Engineer: How does an antibody grip a site where charged side chains sit among exposed loop backbone and hydrophobic patches? The target is the BRCT domain of DNA ligase from Alkaliphilus oremlandii.

Target sequence: QQENIFLGKTVVVTGTLEKYGRKEIKELLEKLGAKVTGSVSKNTDFLLAGEAAGSKLEKAMEIIASGVETSLRIISEAEFEAML

Starting antibody Fv: VH: EVQLVESGGGLVQPGGSLRLSCAASGFKLYEFRMNWVRQAPGKGLEWVGEIDTFVGGSTTHYAESVKGRFTISRDDSKNSLYLQMNSLKTEDTAVYYCARIMYFGNEIDGEDKPEDPWGQGTTVTVSS VL: DIVMTQTPLSLSVTPGQPASISCKSSQSLVFHGGRNLLNWVLQKPGQSPQRLIYEASNRDSGVPDRFSGSGSGTDFTLKISRVEAEDVGVYYCMQIYSLITFGQGTKLEIK

A model of the two together, with the target as the first chain:
């Protein structure tokens, strides 16, 4: 398993990405050693948000604004690619 | 139900300025790339510019014909999109539409495919 | 800019007969995953434009199956198998590969 930013991280993907389909992005993140889940919580490390991100983006923003301790970070597709 | 409603069109002299508004309901503008498109009388559709999602940095791009004169902005508290038009020319005469034109990748969360709503348009006439 | 060329610019069709509209782009519209970033939009008389077809061949919700899109790369076609009175309007191809550009439009009328 190669060292990378996503190794051991919990990631939620939401919305529509330009370069990746649902299967493609899940497979890529799992190859990087991430756990891909469907729900955002304070234990989520990254929300990878494309266009039409919807209620998952709103929940992530609410968690961050609440001030609870979390590593949760909302990232764009461009930021995701820069982190690879 | 998603809706877009443009307003602010009118008659203005060459060299003048005008600000168009687009009020959105049924969805949050900052989650979508938003566009302005215009249609001169009796002519086809011409893209004017875009503003990207909030997560994408709200980056704007413009057609060469309007670059430097037009500015797109968004007010998230009012869920409204704006087109500030400066140094207007007679060739800017058109009906102006705001539109959600989605760049489709693959569906991620299994939700229904998003609509591409357009507003009803607002007319700008640039004439002496 | 990507130039979009539509033919014909005007089409007059007897009800029940087929119609075909061609759209050619000045460069390939093929994006990652083999997707063709080409949409078809219909503007009915007195109405705002509405998306009809996305990614060259996918019908939008509520679009009748008599409409079909095809093509890849630079050459795209919209077909209506049996034209009905409600199909009148101006059809535009629109590329979303780069900064959006439209074809000139094809006006469809009933004979």
């Amino acid at each position: 398993q190669q060292e990378n930013i996503f190794l051991g991280k919990t990631v939620v993907v939401t919305g529509t990405l330009e370069k990746y389909g649902r299967k493609e992005i899940k497979e890529l993140l799992e190859k990087l050693g991430a756990k891909v889940t469907g729900s955002v919580s304070k234990n989520t490390d990254f929300l990878l948000a494309g266009e039409a991100a919807g209620s998952k983006l709103e929940k992530a923003m609410e968690i961050i604004a609440s001030g609870v301790e979390t590593s949760l970070r909302i990232i764009s597709e461009a930021e995701f690619e820069a982190m690879l | 139900e998603v809706q877009l409603v443009e307003s602010g069109g009118g008659l203005v002299q060459p060299g003048g300025s005008l600000r168009l508004s687009c009020a959105a309901s049924g969805f949050k503008l900052y989650e979508f790339r938003m566009n302005w498109v215009r249609q001169a009388p009796g002519k086809g559709l011409e893209w004017v510019g875009e503003i990207d999602t909030f997560v994408g940095g709200s980056t704007t791009h413009y057609a060469e014909s309007v670059k430097g004169r037009f500015t797109i902005s968004r007010d998230d508290s009012k869920n409204s999109l704006y087109l500030q038009m400066n140094s207007l020319k007679t060739e800017d005469t058109a009906v102006y539409y705001c539109a959600r034109i989605m760049y489709f990748g693959n569906e991620i969360d299994g939700e229904d495919k998003p609509e591409d709503p357009w507003g009803q348009g607002t007319t700008v006439t640039v004439s002496s | 800019d990507i130039v979009m060329t539509q033919t014909p610019l005007s089409l007059s069709v007897t009800p029940g007969q087929p119609a075909s509209i061609s759209c050619k782009s000045s460069q390939s519209l093929v994006f990652h995953g083999g997707r063709n970033l080409l949409n078809w939009v219909l503007q009915k008389p007195g109405q705002s434009p509405q998306r009809l077809i996305y990614e060259a061949s996918n019908r939008d919700s509520g679009v009748p199956d008599r409409f079909s899109g095809s093509g890849s790369g630079t050459d795209f076609t919209l077909k209506i198998s049996r034209v009905e009175a409600e199909d009148v309007g101006v059809y535009y191809c629109m590329q979303i590969y780069s900064l959006i550009t439209f074809g000139q439009g094809t006006k469809l009328e009933i004979k």

Analyst: All structures and outcomes here are computed predictions, and real binding may differ. Numbering is sequential along each chain; H: and L: mark the antibody's heavy and light chains, and target residues have no prefix.

Engineer: Is binding preserved with K to G at position H:28 and I to T at H:108?

Analyst: No, predicted binding is greatly reduced. Originally, H:K28 forms a salt bridge with E58, and H:I108 in CDR-H3 rests against V13, T14, G15 and L17. The variant has no reliable placement; losing either the charge or the hydrophobic bulk could be responsible.

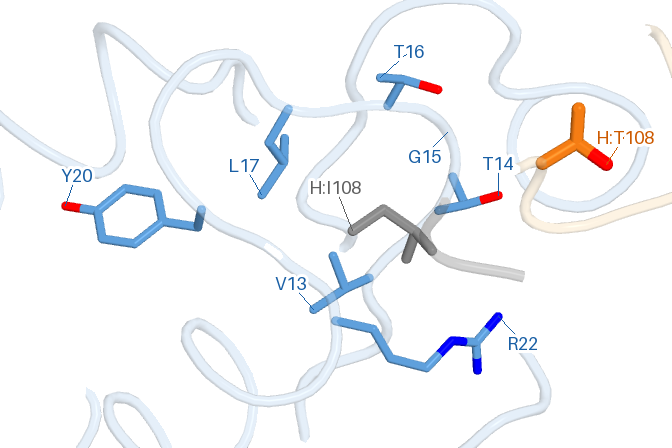
I to T at H:108 is overlaid on the earlier pose near V13, T14 and L17, with the old side chain gray, the new orange and target residues blue. These views use one predicted model apiece and draw its polar contacts as dashes; the description keeps to bonds found in a majority of the models.

Engineer: Should E to D at H:31 with R to L at H:33 be considered a gain-of-binding variant?

Analyst: No, it is predicted to lose binding heavily. In the starting CDR-H1, H:E31 hydrogen-bonds to the backbone of A52 and G54, while H:R33 pairs with E18 and bonds through its backbone to E51. The new contacts are uncertain, but leucine cannot form that salt bridge.

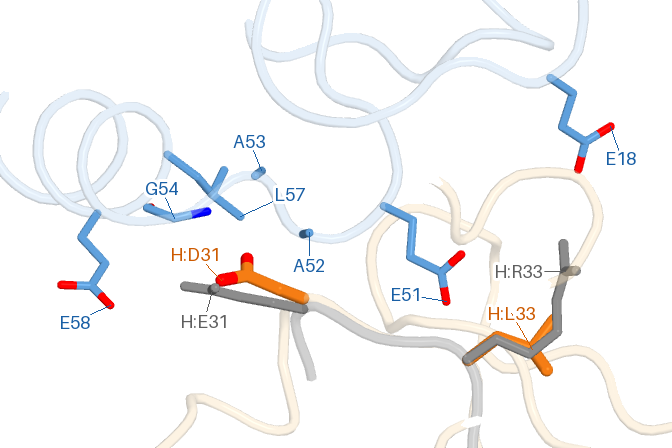
E to D at H:31 and R to L at H:33 are overlaid on the earlier pose near E18, E51 and G54.

Engineer: Do Y to W at H:30 and N to G at H:106 leave binding intact?

Analyst: No, they impair modelled binding. H:Y30 only grazes L57, E58 and M61, and H:N106 lies against G21. With no dependable pose for the variant, the larger ring and the deleted side chain both remain suspects.

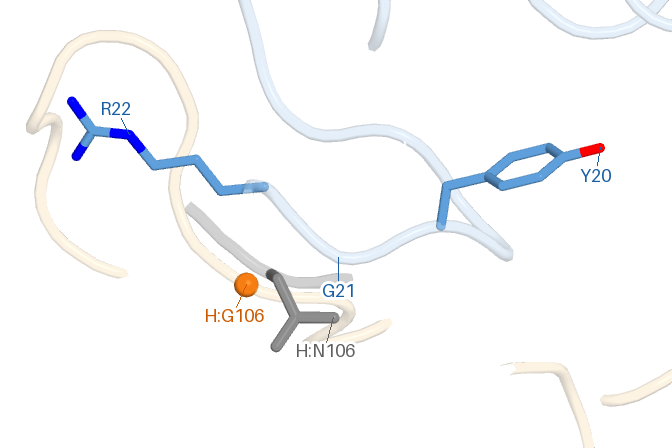
N to G at H:106 appears beside Y20, G21 and R22.

Engineer: Does the variant with R to Y at H:33 and M to N at H:102 bind less well than the best design so far?

Analyst: Yes, far less well in the prediction, with no settled pose. Tyrosine removes the charge facing E18, and asparagine shortens the side chain lying against E51. Both replacements of H:R33 fare badly, suggesting its salt bridge matters, though neither comes alone.

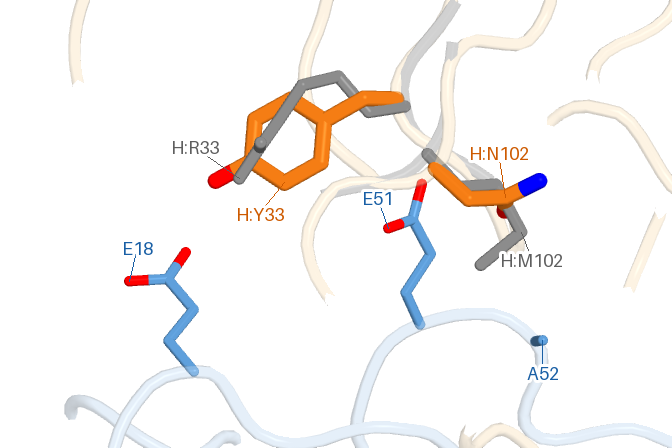
R to Y at H:33 and M to N at H:102 are overlaid on the earlier pose near E18 and E51.

Engineer: Is binding preserved with K to R at H:28 and F to P at L:31?

Analyst: Yes, predicted binding is essentially preserved. Arginine keeps the salt bridge to E58. Proline gives up the ring's contact with E18, while H:I108 gains contact with T16. With no clear advantage, the start remains the best design so far.

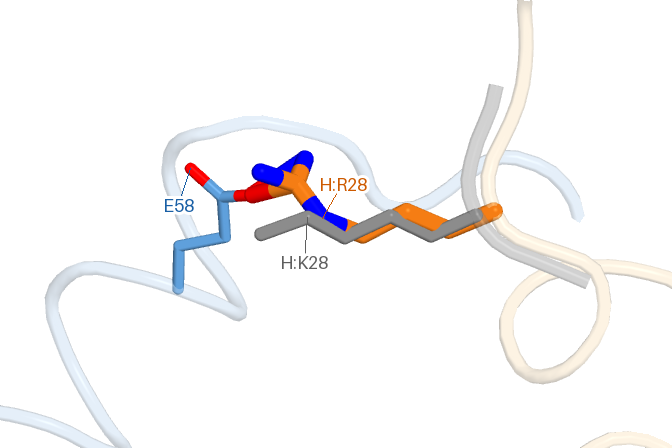
K to R at H:28 appears beside E58.

Engineer: Does K to Q at H:28 with Y to F at H:30 count as a gain of binding?

Analyst: No, a loss is expected. Glutamine lacks the charge that pairs with E58, and phenylalanine drops the hydroxyl from a ring skirting L57, E58 and M61. The variant's placement is uncertain, and either mutation could be at fault.

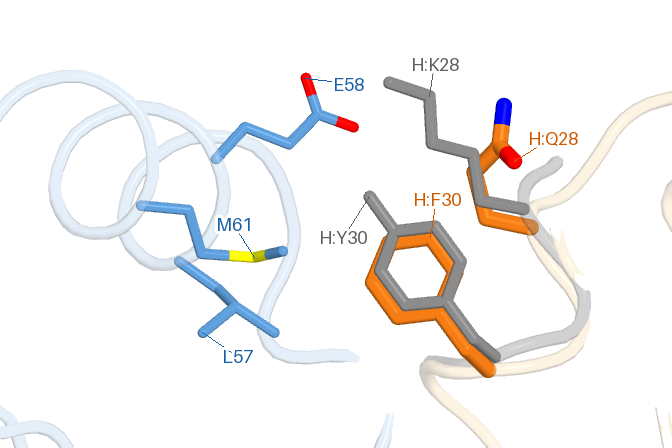
K to Q at H:28 and Y to F at H:30 appear with L57, E58 and M61.

Engineer: Does R to W at L:35 leave binding intact?

Analyst: No, it severely impairs predicted binding. L:R35 in CDR-L1 hydrogen-bonds to the backbone of E18. No trustworthy pose emerges with tryptophan, whose rigid, neutral ring probably cannot reproduce arginine's reach or its attraction to an acidic neighbor.

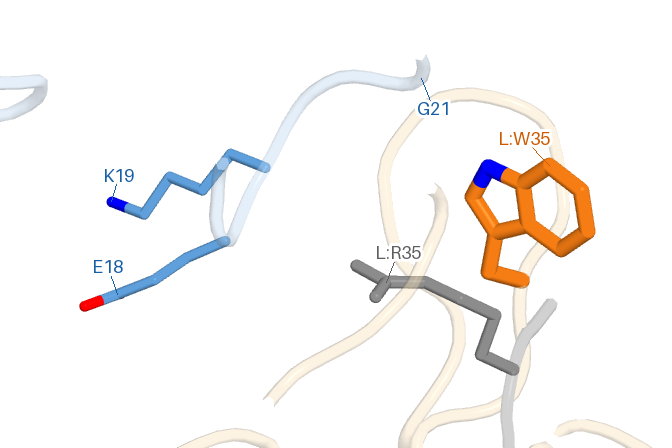
R to W at L:35 appears near E18, K19 and G21.

Engineer: With N to E at H:106 and H to Y at L:32, does the antibody bind less well?

Analyst: Yes, modelled binding is much weaker. The original residues lean on G21 and K19, respectively, and their replacements cannot be placed reliably. Added negative charge or a bulkier ring might disturb the fit along this target loop.

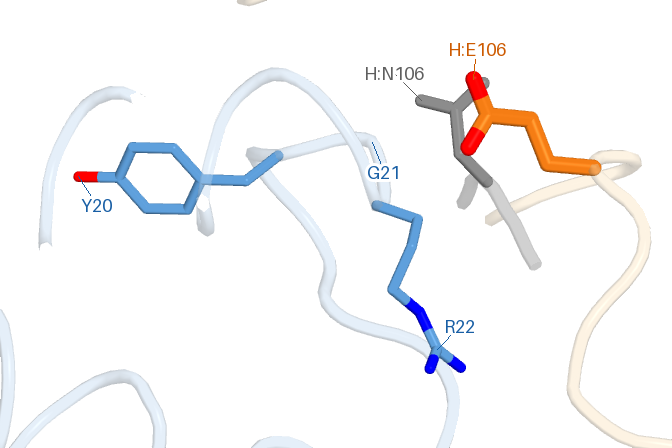
N to E at H:106 appears beside Y20, G21 and R22.

Engineer: Is binding preserved with E to D at H:31 alone?

Analyst: No, it is predicted to fall. The pose is uncertain, but aspartate keeps the charge while being one carbon shorter. That suggests glutamate's length matters, perhaps for reaching the backbone of G54.

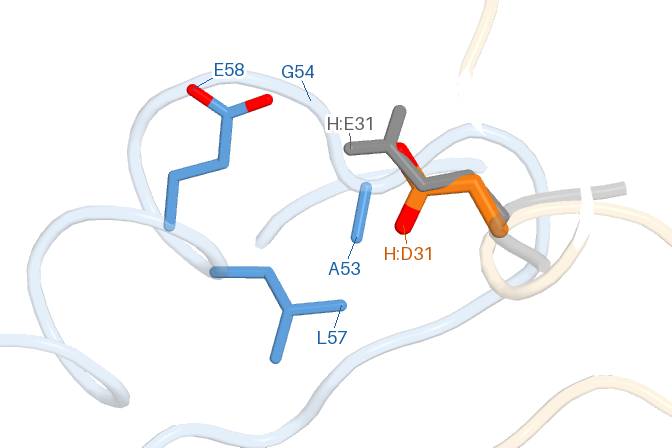
E to D at H:31 appears near A53, G54 and E58.

Engineer: Should Y to R at H:103 with G to S at H:105 be considered a gain-of-binding variant?

Analyst: Yes, it shows a large predicted gain. H:Y103 rests on E18 and bonds through its backbone to E51; arginine instead makes a salt bridge with E18. H:G105 brushes T16 and L17, and serine brushes only T16. Elsewhere, L:F31 gains contact with K19 and L:H32 hydrogen-bonds to E24, while L:R35 loses its bond to E18. Charge pairing is a plausible cause, although the mutations are not separated. Both carry forward.

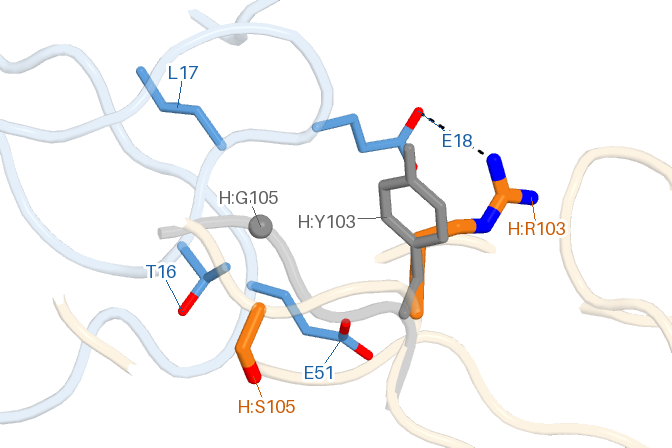
Y to R at H:103 and G to S at H:105 appear with T16, E18 and E51.

Engineer: Do F to H at H:104 and G to R at L:33 leave that design's binding intact?

Analyst: Yes, and they are expected to improve it. H:F104 only skims T16, L17 and E18, whereas histidine settles against T16. L:G33 has no stable contact, but arginine reaches Y20 and forms a salt bridge with helical E24. L:R35 also regains its bond to E18. Either mutation may contribute, and both are kept.

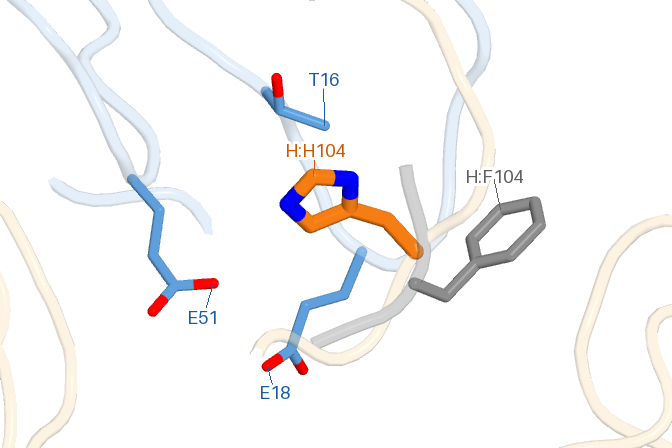
F to H at H:104 appears near T16, E18 and E51.

Engineer: Does the variant with H to G at H:104 bind less well than the best design so far?

Analyst: No, it is predicted to bind better, and glycine is kept. Histidine's packing against T16 gives way to faint contacts with T16, L17, E18 and E51. These do not explain the gain; glycine may let CDR-H3 adopt a less strained shape.

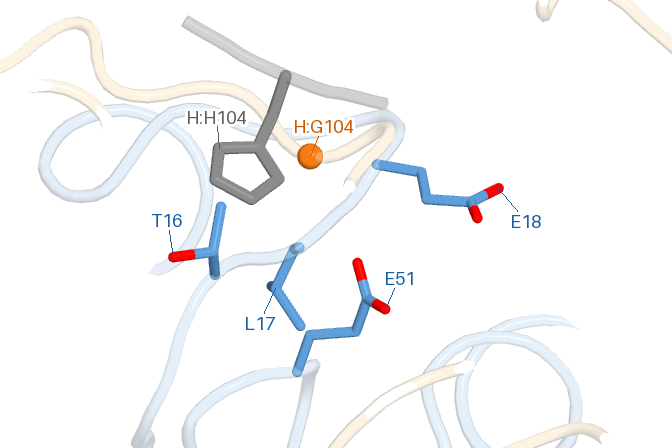
H to G at H:104 appears with T16, L17, E18 and E51.

Engineer: Is binding preserved with M to H at H:102 and R to Q at H:103?

Analyst: No, computed binding drops sharply. Histidine keeps methionine's contact with E51, adds a hydrogen bond to it and reaches T16. Glutamine, however, loses the E18 salt bridge and hardly meets E18 or E51. The lost charge pair may outweigh the added contacts, though histidine could carry its own cost.

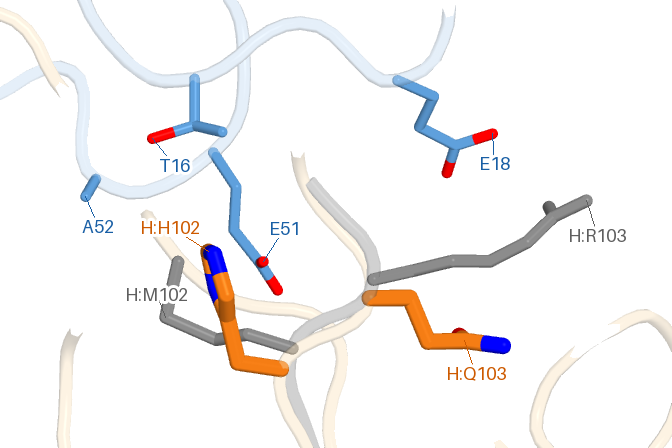
M to H at H:102 and R to Q at H:103 appear with T16, E18 and E51.

Engineer: Is M to P at H:102 a gain-of-binding mutation?

Analyst: No, it loses binding in the prediction. Methionine lies against E51, which proline scarcely reaches. A longer, flexible side chain probably covers that glutamate better, and proline may also constrain the loop.

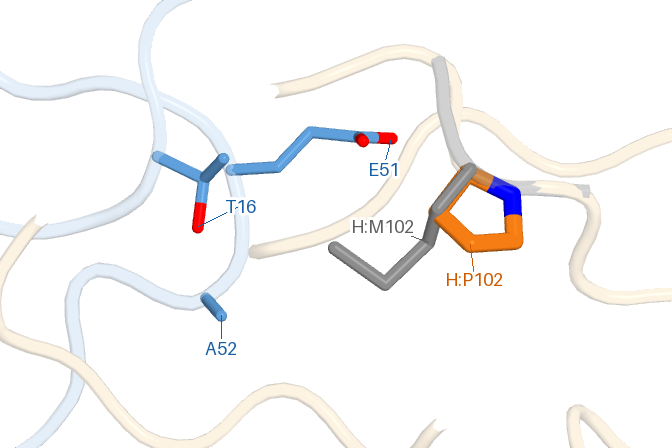
M to P at H:102 appears near T16, E51 and A52.

Engineer: Do E to L at H:31 and G to A at H:56 leave binding intact?

Analyst: No, they weaken predicted binding. Leucine keeps the backbone bond to A52, contacts A53 and removes a negative charge near E58, but loses the hydrogen bond to G54. In CDR-H2, H:56 just brushes S76 either way. H:T53 gains contact with E51 while H:Y30 loses its packing against L57. Losing the G54 bond would fit the aspartate result too, but alanine's share is unknown.

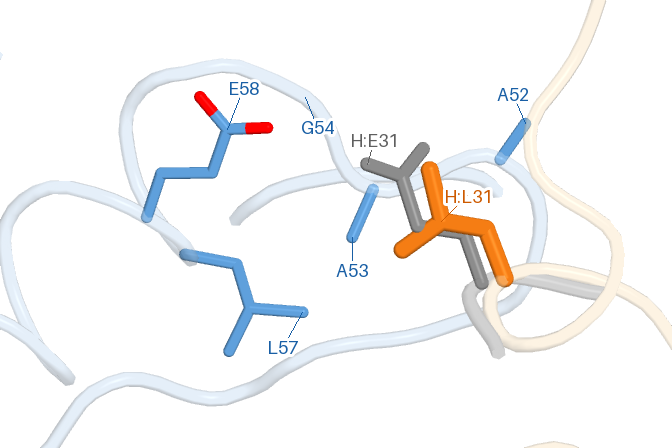
E to L at H:31 appears with A52, A53, G54 and E58.

Engineer: Which design is best overall?

Analyst: The one combining Y to R at H:103, F to G at H:104, G to S at H:105 and G to R at L:33. It is predicted to bind far better than the start, with a confidently modelled interface.

Its sequence: VH: EVQLVESGGGLVQPGGSLRLSCAASGFKLYEFRMNWVRQAPGKGLEWVGEIDTFVGGSTTHYAESVKGRFTISRDDSKNSLYLQMNSLKTEDTAVYYCARIMRGSNEIDGEDKPEDPWGQGTTVTVSS VL: DIVMTQTPLSLSVTPGQPASISCKSSQSLVFHRGRNLLNWVLQKPGQSPQRLIYEASNRDSGVPDRFSGSGSGTDFTLKISRVEAEDVGVYYCMQIYSLITFGQGTKLEIK

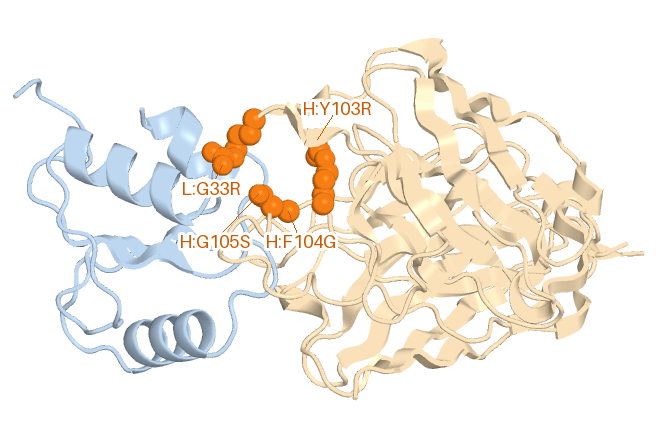
The final complex shows the target in pale blue and the antibody in pale orange, with side chains that differ from the start as orange spheres.

Engineer: What does this target want from a binder?

Analyst: The predictions favor arginines around its glutamates: H:R33 and H:R103 pairing with E18, L:R35 bonding to the E18 backbone, and L:R33 pairing with E24. Of these, only L:R35 is changed in isolation. They also favor glutamate at H:31 reaching G54 despite nearby E58, methionine at H:102 against E51, and glycine at H:104.

Hydrophobic contacts complete the modelled interface, though their individual worth is untested: H:Y30 and H:F54 meet M61, H:V55 nestles among A49, L57, I74 and I75, and H:I108 now rests on R22.

The predictions argue against neutralizing those arginines, shortening H:E31 or putting proline at H:102. They also caution against judging a mutation by added contacts alone, since at H:104 the residue with no side chain fares best.